# A nanobody against a fructose-like EIIB protein

A lysine on one of the target's helices meets our starting nanobody in two ways: it pairs its charge with an aspartate and lies against a methionine. That target is PTS system fructose-like EIIB component 2, from Escherichia coli O6:H1.

Here is the target: MTKIIAVTACPSGVAHTYMAAEALESAAKAKGWEVKVETQGSIGLENELTAEDVASADMVILTKDIGIKFEERFAGKTIVRVNISDAVKRADAIMSKIEAHLAQTA

And here is the starting nanobody: DVQLVESGGGLVQPGGSLRLSCVASGFTISDYTTGWVRQAPGKGLEWVSEIDGNGMEIYADSVKGRFAISRDNAKNTLYLQMNRLKPEDTAVYYCARGEDFRSGIEYAGQGTQVTVSS

The two are predicted to dock like this:
């Protein structure tokens, strides 16, 4: 089973951080994929990705609007970087591109 | 005419950095998926990284955390920042345009040589 992990963060640390997390989660679940999304909002990290989550993940999605804390955790993983607005609005398209890349690495 | 012209290659020591540039003409770089592929001596083409019209960046496992793709739309130019270079990164680097680099490349440049060696 494909597993996607993600980290969302935005400059204000409020609604878009959580909206992007929900949109990415919904889009991945629609593909039948396992998914876990960490948010790095104004109140701190929530749903923090563990070492086990990273080790088992097939793809990492990071928002690129601001820096992601502890990005070194993802060394050795395939990384996708997206604008948070696209994660909110175009999560299905993002997942479709990931699916195409995963099909070539199976 | 669609043209892609790479530059910025050279000889560097392991651990060093280079920034490659690719000037595009004949199309607006932000309207297409563009990226970098490389060919090591005696090997086939290896996809390195791509950035699509919406700014989604994807990186090959072999280069992630070390390389960063970017573009300057005002200059119609694509970049590849290469850090912590290894001898295995030695290759000719090509700037390319395609809808999906894994399904096909529509246009590519002449390439720029990168050599990582003591």
């Amino acid at each position: 089973m494909t597993k996607i992990i993600a980290v969302t963060a935005c400059p204000s640390g409020v609604a878009h951080t959580y909206m992007a997390a929900e949109a990415l989660e919904s889009a991945a679940k629609a593909k039948g994929w396992e998914v876990k999304v960490e948010t790095q909002g104004s109140i701190g990290l929530e749903n923090e990705l563990t070492a086990e989550d990273v080790a088992s993940a097939d793809m990492v999605i990071l928002t690129k609007d601001i820096g992601i804390k502890f990005e070194e955790r993802f060394a050795g993983k395939t990384i996708v970087r997206v604008n948070i607005s696209d994660a909110v609005k175009r999560a299905d398209a993002i997942m479709s591109k990931i699916e195409a890349h995963l099909a070539q690495t199976a | 005419d669609v043209q892609l012209v790479e530059s910025g290659g050279g000889l560097v020591q392991p651990g060093g950095s280079l920034r490659l540039s690719c000037v595009a003409s004949g199309f607006t770089i932000s309207d297409y998926t563009t990226g970098w592929v490389r060919q090591a001596p005696g090997k086939g083409l290896e996809w390195v990284s791509e950035i699509d019209g919406n700014g989604m960046e994807i990186y090959a496992d072999s280069v992630k955390g070390r390389f960063a793709i970017s573009r300057d739309n005002a200059k119609n130019t694509l970049y590849l920042q290469m850090n912590r270079l290894k001898p295995e990164d030695t290759a000719v680097y090509y700037c390319a345009r395609g809808e999906d680099f894994r399904s096909g490349i529509e246009y590519a440049g002449q390439g720029t040589q990168v050599t990582v060696s003591s």

Numbering runs sequentially along each chain, without an antibody scheme. Every structure and every effect on binding comes from computation, not from experiment.

Our lysine is the target's Lys97, and the aspartate is the binder's Asp52. The methionine, Met56, also touches target Val80, Val82 and Ile94. The binder's Glu57 and Tyr59 hydrogen-bond, backbone to backbone, with Arg81 and Ile79 of a target strand. Each round mutates the best design so far, which we call the incumbent.

1. We begin with Gly55Met, which ranks worse than the starting design. The binder's Gly55 makes a backbone hydrogen bond to target Lys64, and with methionine there the nanobody cannot be placed with confidence. Glycine may allow a backbone shape that other residues adopt less easily.

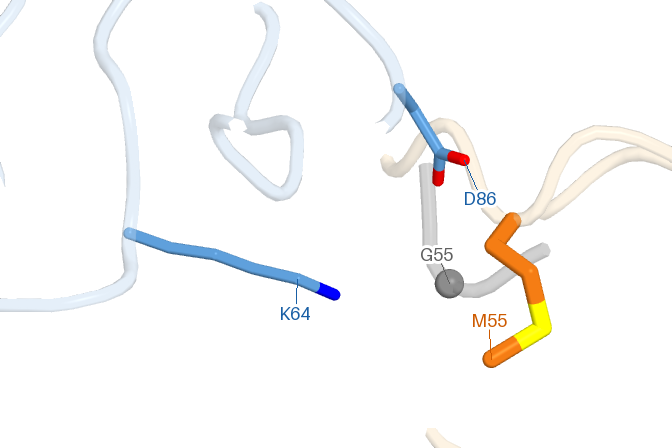
Gly55Met is shown near target Lys64 and Asp86, with the old side chain in gray, the new one in orange and target residues in blue. The close-ups each come from a single predicted structure, whose polar contacts are dashed; the text follows the consensus of the predictions, so the two can differ.

2. Glu57Val/Arg102Val is predicted to be deleterious. In the incumbent, Glu57 forms salt bridges with target Lys64 and Arg81, while Arg102 rests against target Gln104. The mutant has no reliable pose. Valine cannot pair with those positive charges, which is a plausible cause, but the two mutations are not separated here.

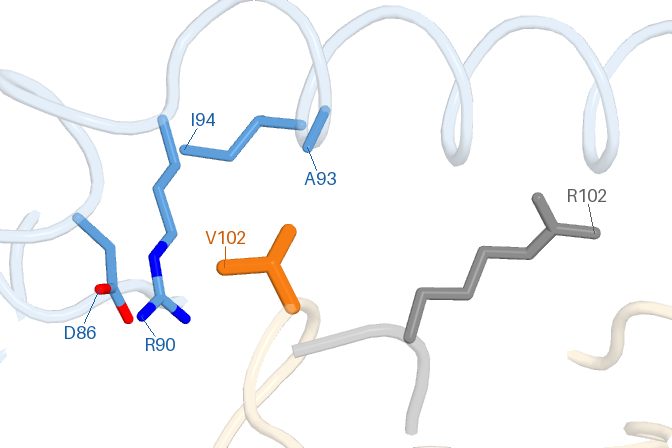
Arg102Val is shown with target Asp86, Arg90, Ala93 and Ile94, the old binder laid onto the new pose.

3. Asp52Gln/Asn54Trp is predicted to boost binding. Position 54 trades a backbone hydrogen bond to target Asn83 for packing against Asp86, Arg90 and Ile94, where a broad indole ring can cover the carbon portions of even charged side chains. Gln52 still touches target Lys97, but the salt bridge to that lysine now comes from the binder's Glu50. We cannot divide the credit from this round alone, and both mutations enter the incumbent.

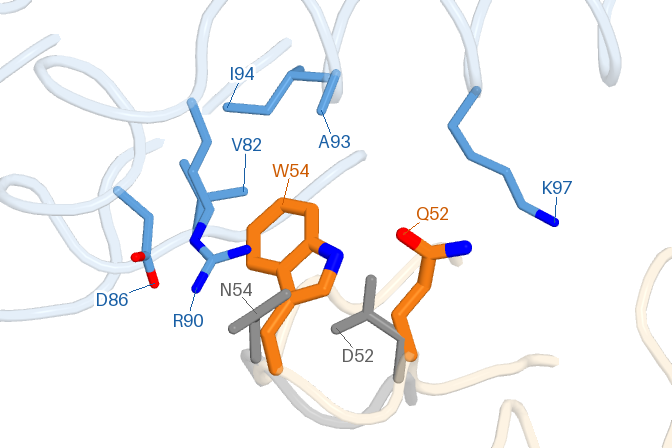
Asp52Gln/Asn54Trp appears with target Val82, Asp86, Arg90, Ala93, Ile94 and Lys97.

4. With Gly55Trp, the design ranks far worse. The glycine's backbone bond to target Lys64 gives way to a complex too uncertain to interpret. A flexible side chain and a rigid aromatic one have now both fared poorly here, consistent with a loop that prefers glycine.

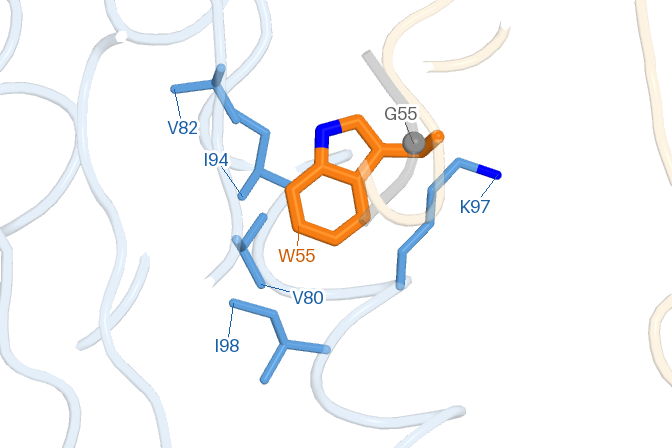
Gly55Trp is drawn near target Val80, Val82, Ile94, Lys97 and Ile98, with the old binder superimposed on the new pose.

5. Asp100Ser is predicted to be neutral. The binder's aspartate hydrogen-bonds to target Gln104, and serine keeps that partner through a backbone bond. Contacts also appear elsewhere, including a salt bridge from the binder's own Lys64 to target Glu71, yet they bring no clear gain. The incumbent keeps Asp100.

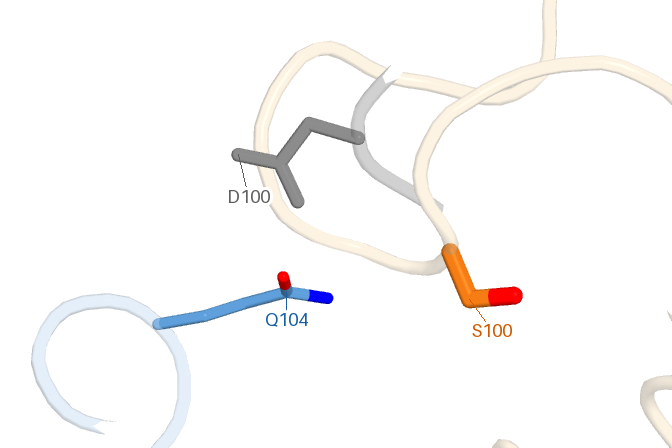
Asp100Ser is shown beside target Gln104, with the old binder overlaid on the new pose.

6. Next comes Asp100Thr/Arg102Leu, predicted to diminish binding sharply. Both original residues contact target Gln104, and the mutant finds no convincing placement. Since serine is tolerated at 100, losing that negative charge seems an insufficient explanation. Threonine's branching, the leucine or their combination could be responsible.

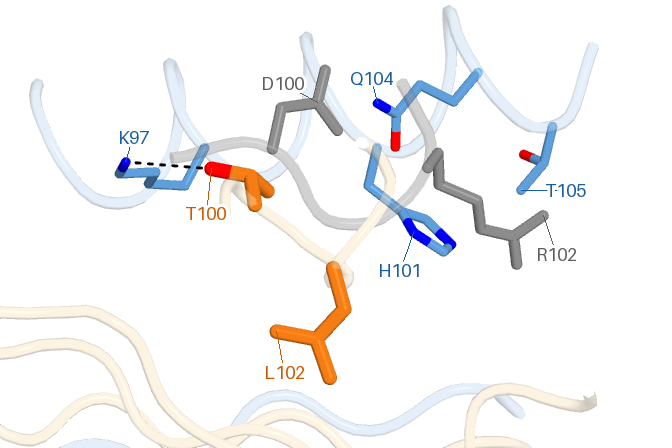
Asp100Thr/Arg102Leu appears with target Lys97, His101, Gln104 and Thr105.

7. Met56Tyr/Tyr59Ile ranks far worse than the incumbent. Met56 lies among target Val80, Val82, Ile94 and Lys97, while Tyr59 bonds to the backbone of target Ile79 and leans on Arg81. No dependable pose remains. A rigid, polar-tipped ring may fit poorly where methionine can bend, though removing the ring at 59 could matter too.

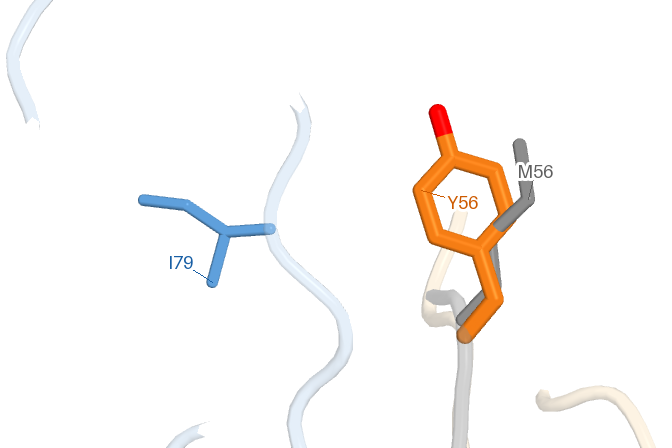
Met56Tyr is drawn with target Ile79, the old binder laid onto the new pose.

8. For Ile58Met, the predicted effect is beneficial. Isoleucine touches target Val80 and Lys97; methionine keeps both and also reaches target Met59 and His101. The longer, unbranched chain seems to fill this stretch between strand and helix more fully. The binder's Trp54 also picks up target Val82, and we carry Met58 forward.

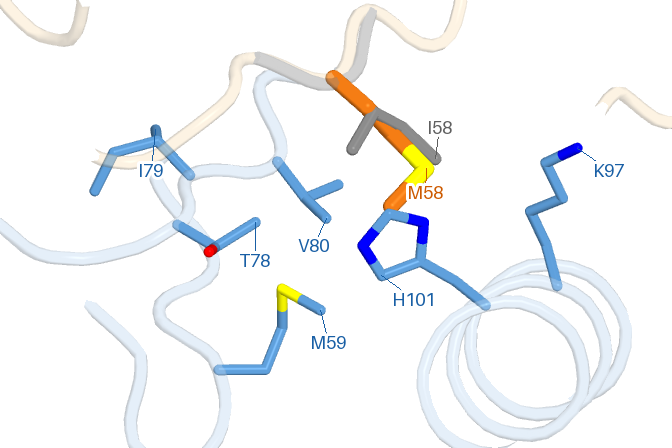
Ile58Met is shown among target Met59, Thr78, Ile79, Val80, Lys97 and His101.

9. Glu50Trp/Glu57Asp is predicted to be strongly deleterious. Both glutamates form salt bridges, Glu50 with target Lys97 and Glu57 with target Lys64 and Arg81. Tryptophan removes one charge, while aspartate holds the other on a shorter arm. Either could explain why the model no longer settles on a binding mode.

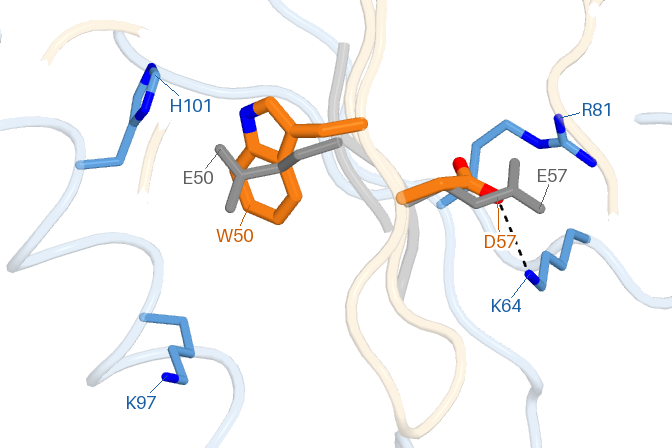
Glu50Trp/Glu57Asp appears with target Lys64, Arg81, Lys97 and His101.

10. Trp54Glu ranks far worse. The tryptophan covers target Val82, Asp86, Arg90 and Ile94, whereas the glutamate variant has no trustworthy pose. An acid might in principle pair with Arg90, but it offers much less nonpolar surface and could be repelled by Asp86.

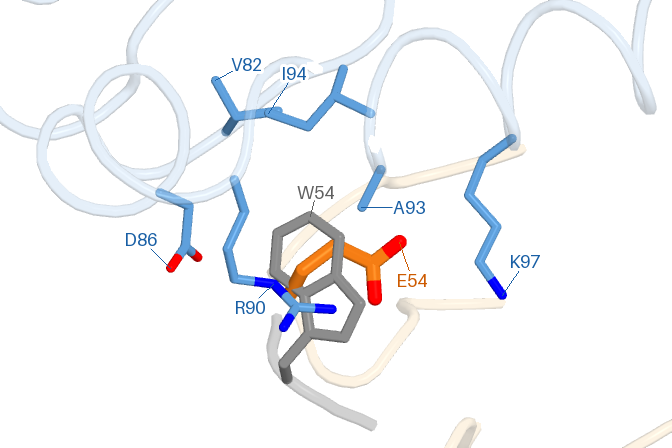
Trp54Glu is shown with target Val82, Asp86, Arg90, Ala93, Ile94 and Lys97.

11. Together, Trp54Asp/Gly55Leu are predicted to diminish binding. Asp54 forms a salt bridge with target Arg90, and Leu55 settles against target Asp86, Arg90, Ala93 and Ile94, much of the tryptophan's former surface. So a side chain can fit at 55, at least in this setting. However, the binder's Glu50 loses its bridge to Lys97, Met56 leaves Val82, and Glu57 stops packing against Arg81. The new arrangement appears to cost more than it returns.

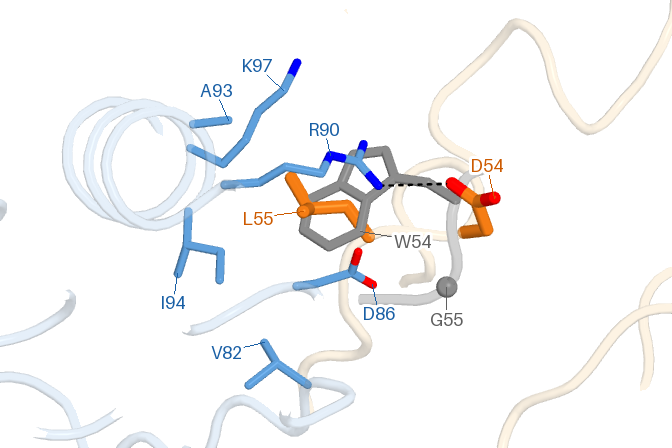
Trp54Asp/Gly55Leu is drawn with target Val82, Asp86, Arg90, Ala93, Ile94 and Lys97.

12. With Gln52Trp/Met58Ile, the ranking is far worse. Both incumbent residues touch target Lys97, and the mutant's placement is uncertain. Returning to isoleucine presumably gives up the reach gained in round 8. Earlier designs dock with Ile58, though, so crowding by the new tryptophan may contribute as well.

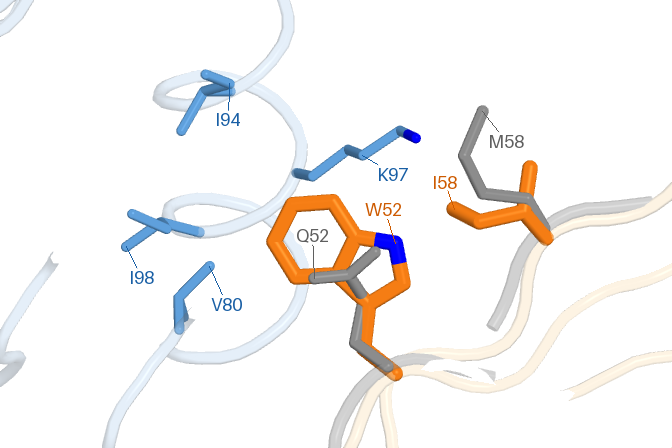
Gln52Trp/Met58Ile appears near target Val80, Ile94, Lys97 and Ile98, with the old binder superimposed on the new pose.

13. Met56Phe, on its own, is predicted to be strongly deleterious. Methionine's contacts with target Val80, Val82, Ile94 and Lys97 give way to no well-defined complex. Phenylalanine is nonpolar and lacks the hydroxyl of round 7's tyrosine, so this patch probably selects for shape and flexibility as well as hydrophobicity.

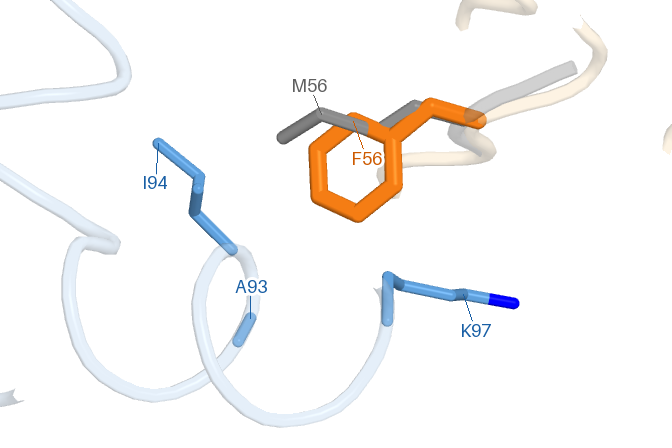
Met56Phe is shown with target Ala93, Ile94 and Lys97, the old binder overlaid on the new pose.

14. Arg102Pro ranks better and joins the incumbent. Arginine lies against target Gln104, while proline only grazes it, so the contacts do not explain the gain. Proline restricts the backbone and might steady this binder loop in a useful shape, but that is conjecture.

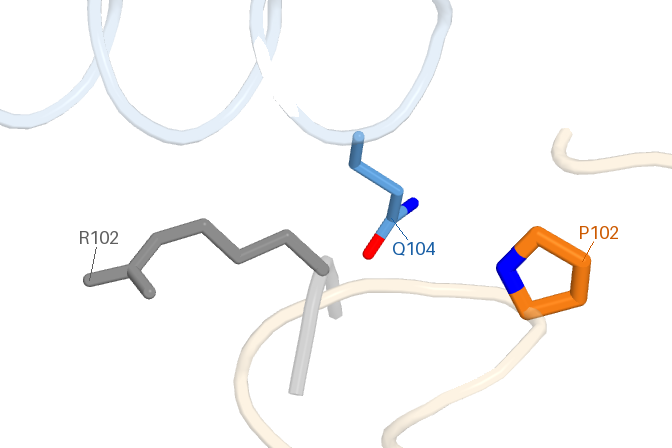
Arg102Pro is drawn beside target Gln104, with the old binder laid onto the new pose.

15. Gln52Asp/Gly55Ile is predicted to diminish binding greatly. Gln52 touches target Lys97 and Gly55 bonds to target Lys64, but the mutant cannot be positioned reliably. Aspartate at 52 is compatible with the starting pose, so suspicion leans toward the branched residue replacing glycine, although this round does not isolate it.

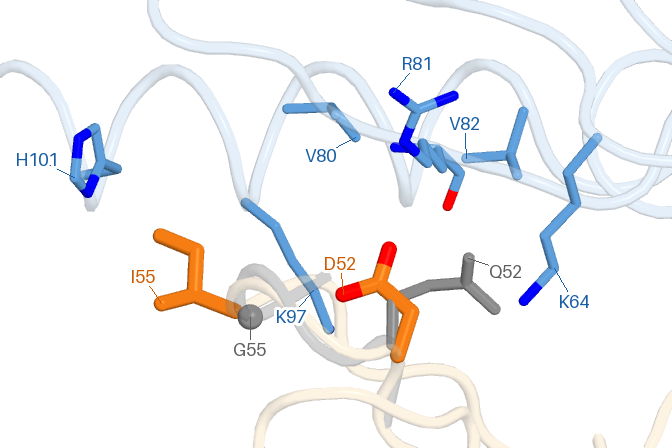
Gln52Asp/Gly55Ile appears with target Lys64, Val80, Arg81, Val82, Lys97 and His101, the old binder superimposed on the new pose.

16. The pair Gln52Asp/Trp54Glu ranks far worse. Acids replace the glutamine on target Lys97 and the ring spanning target Val82, Asp86, Arg90 and Ile94, and no credible pose emerges. Trp54Glu alone has a similar effect in round 10, and restoring Asp52 does not rescue it.

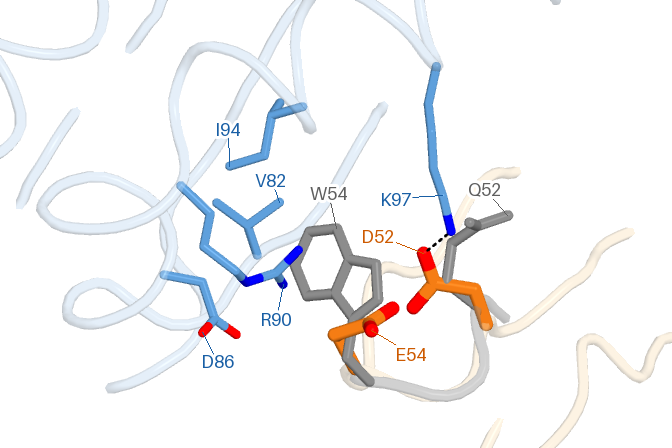
Gln52Asp/Trp54Glu is shown with target Val82, Asp86, Arg90, Ile94 and Lys97.

17. Trp54Asn, a return to the starting residue, is predicted to be strongly deleterious. Without the ring against target Val82, Asp86, Arg90 and Ile94, the docking becomes uncertain. Asparagine is uncharged, so repulsion cannot explain every result at 54. Lost packing is the likelier common cause, and this single mutation shows how much the incumbent's ranking depends on tryptophan.

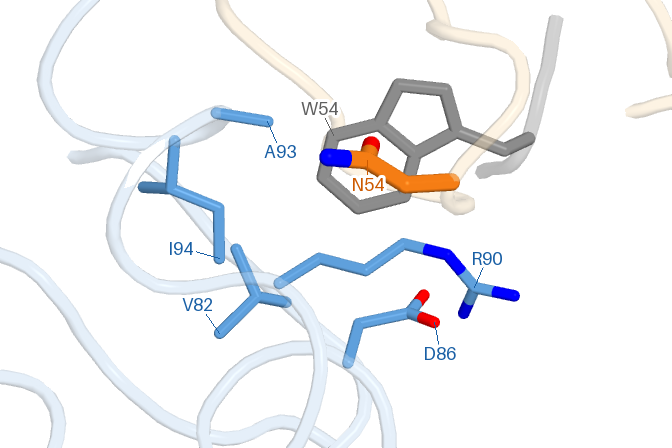
Trp54Asn is drawn with target Val82, Asp86, Arg90, Ala93 and Ile94.

18. For Glu99Gln, the prediction is neutral. The binder's Glu99 makes a backbone hydrogen bond to target Lys97, whereas glutamine has no consistent partner. Gln52 also slips off Lys97, and Met58 off target Met59. These contacts seem dispensable in this setting, but with no gain the incumbent keeps Glu99.

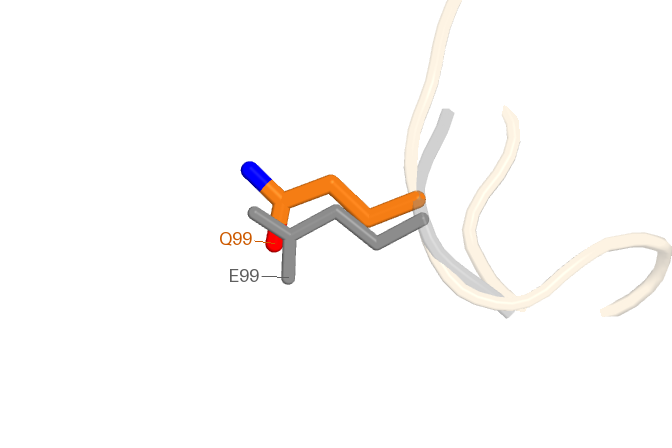
Glu99Gln is shown with no target residue close enough to be drawn.

19. Met56Thr/Met58Val ranks far worse. Between them, the binder's two methionines cover target Met59, Val80, Val82, Ile94, Lys97 and His101, and their replacements yield no secure pose. Short, branched side chains probably cannot reach across that surface, though we cannot say which mutation costs more.

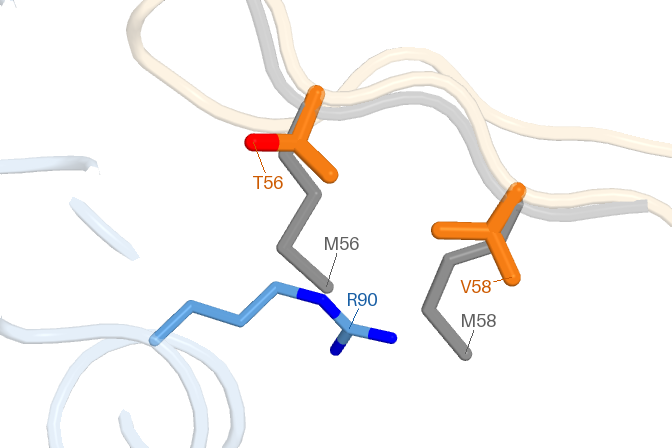
Met56Thr/Met58Val appears with target Arg90, the old binder overlaid on the new pose.

The best design overall is the incumbent from round 14, carrying Asp52Gln/Asn54Trp/Ile58Met/Arg102Pro. It ranks far better than the start, and its interface is predicted with moderate confidence.

Here is its sequence: DVQLVESGGGLVQPGGSLRLSCVASGFTISDYTTGWVRQAPGKGLEWVSEIQGWGMEMYADSVKGRFAISRDNAKNTLYLQMNRLKPEDTAVYYCARGEDFPSGIEYAGQGTQVTVSS

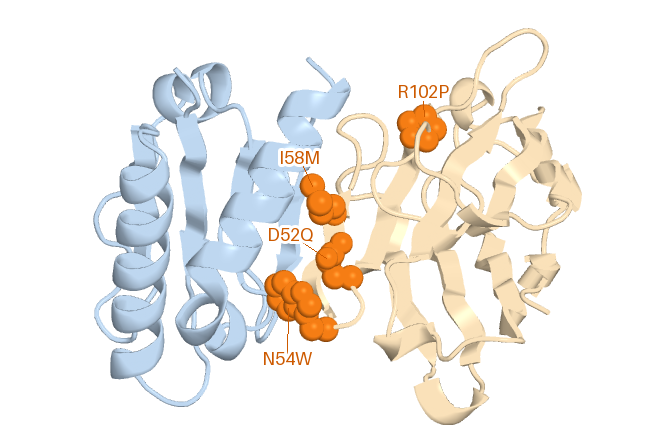
The whole final complex is shown with the target in pale blue, the binder in pale orange and the side chains that differ from the start as orange spheres.

So what does this target want from a binder? The predictions favor a nonpolar core of a particular shape: a broad tryptophan at binder position 54, over target Val82, Asp86, Arg90 and Ile94, and long, flexible methionines at 56 and 58, between target Val80 and Lys97. They favor glycine at 55, perhaps for its backbone freedom.

Around that core, the favored design keeps glutamates at 50 and 57, the first facing target Lys97 and the second target Lys64 and Arg81. It also keeps the backbone pairing of positions 57 and 59 with the target strand, and has glutamine at 52. These four positions change only in double mutants, so their individual worth is less certain. In the loop beside target Gln104, proline is favored at 102, while the charge at either 99 or 100 appears optional.

The predictions argue against smaller polar or acidic residues at 54, any of the bulky replacements tried at 55, and aromatic rings at 56. They also disfavor shortening both methionines or disturbing both salt-bridging glutamates at once.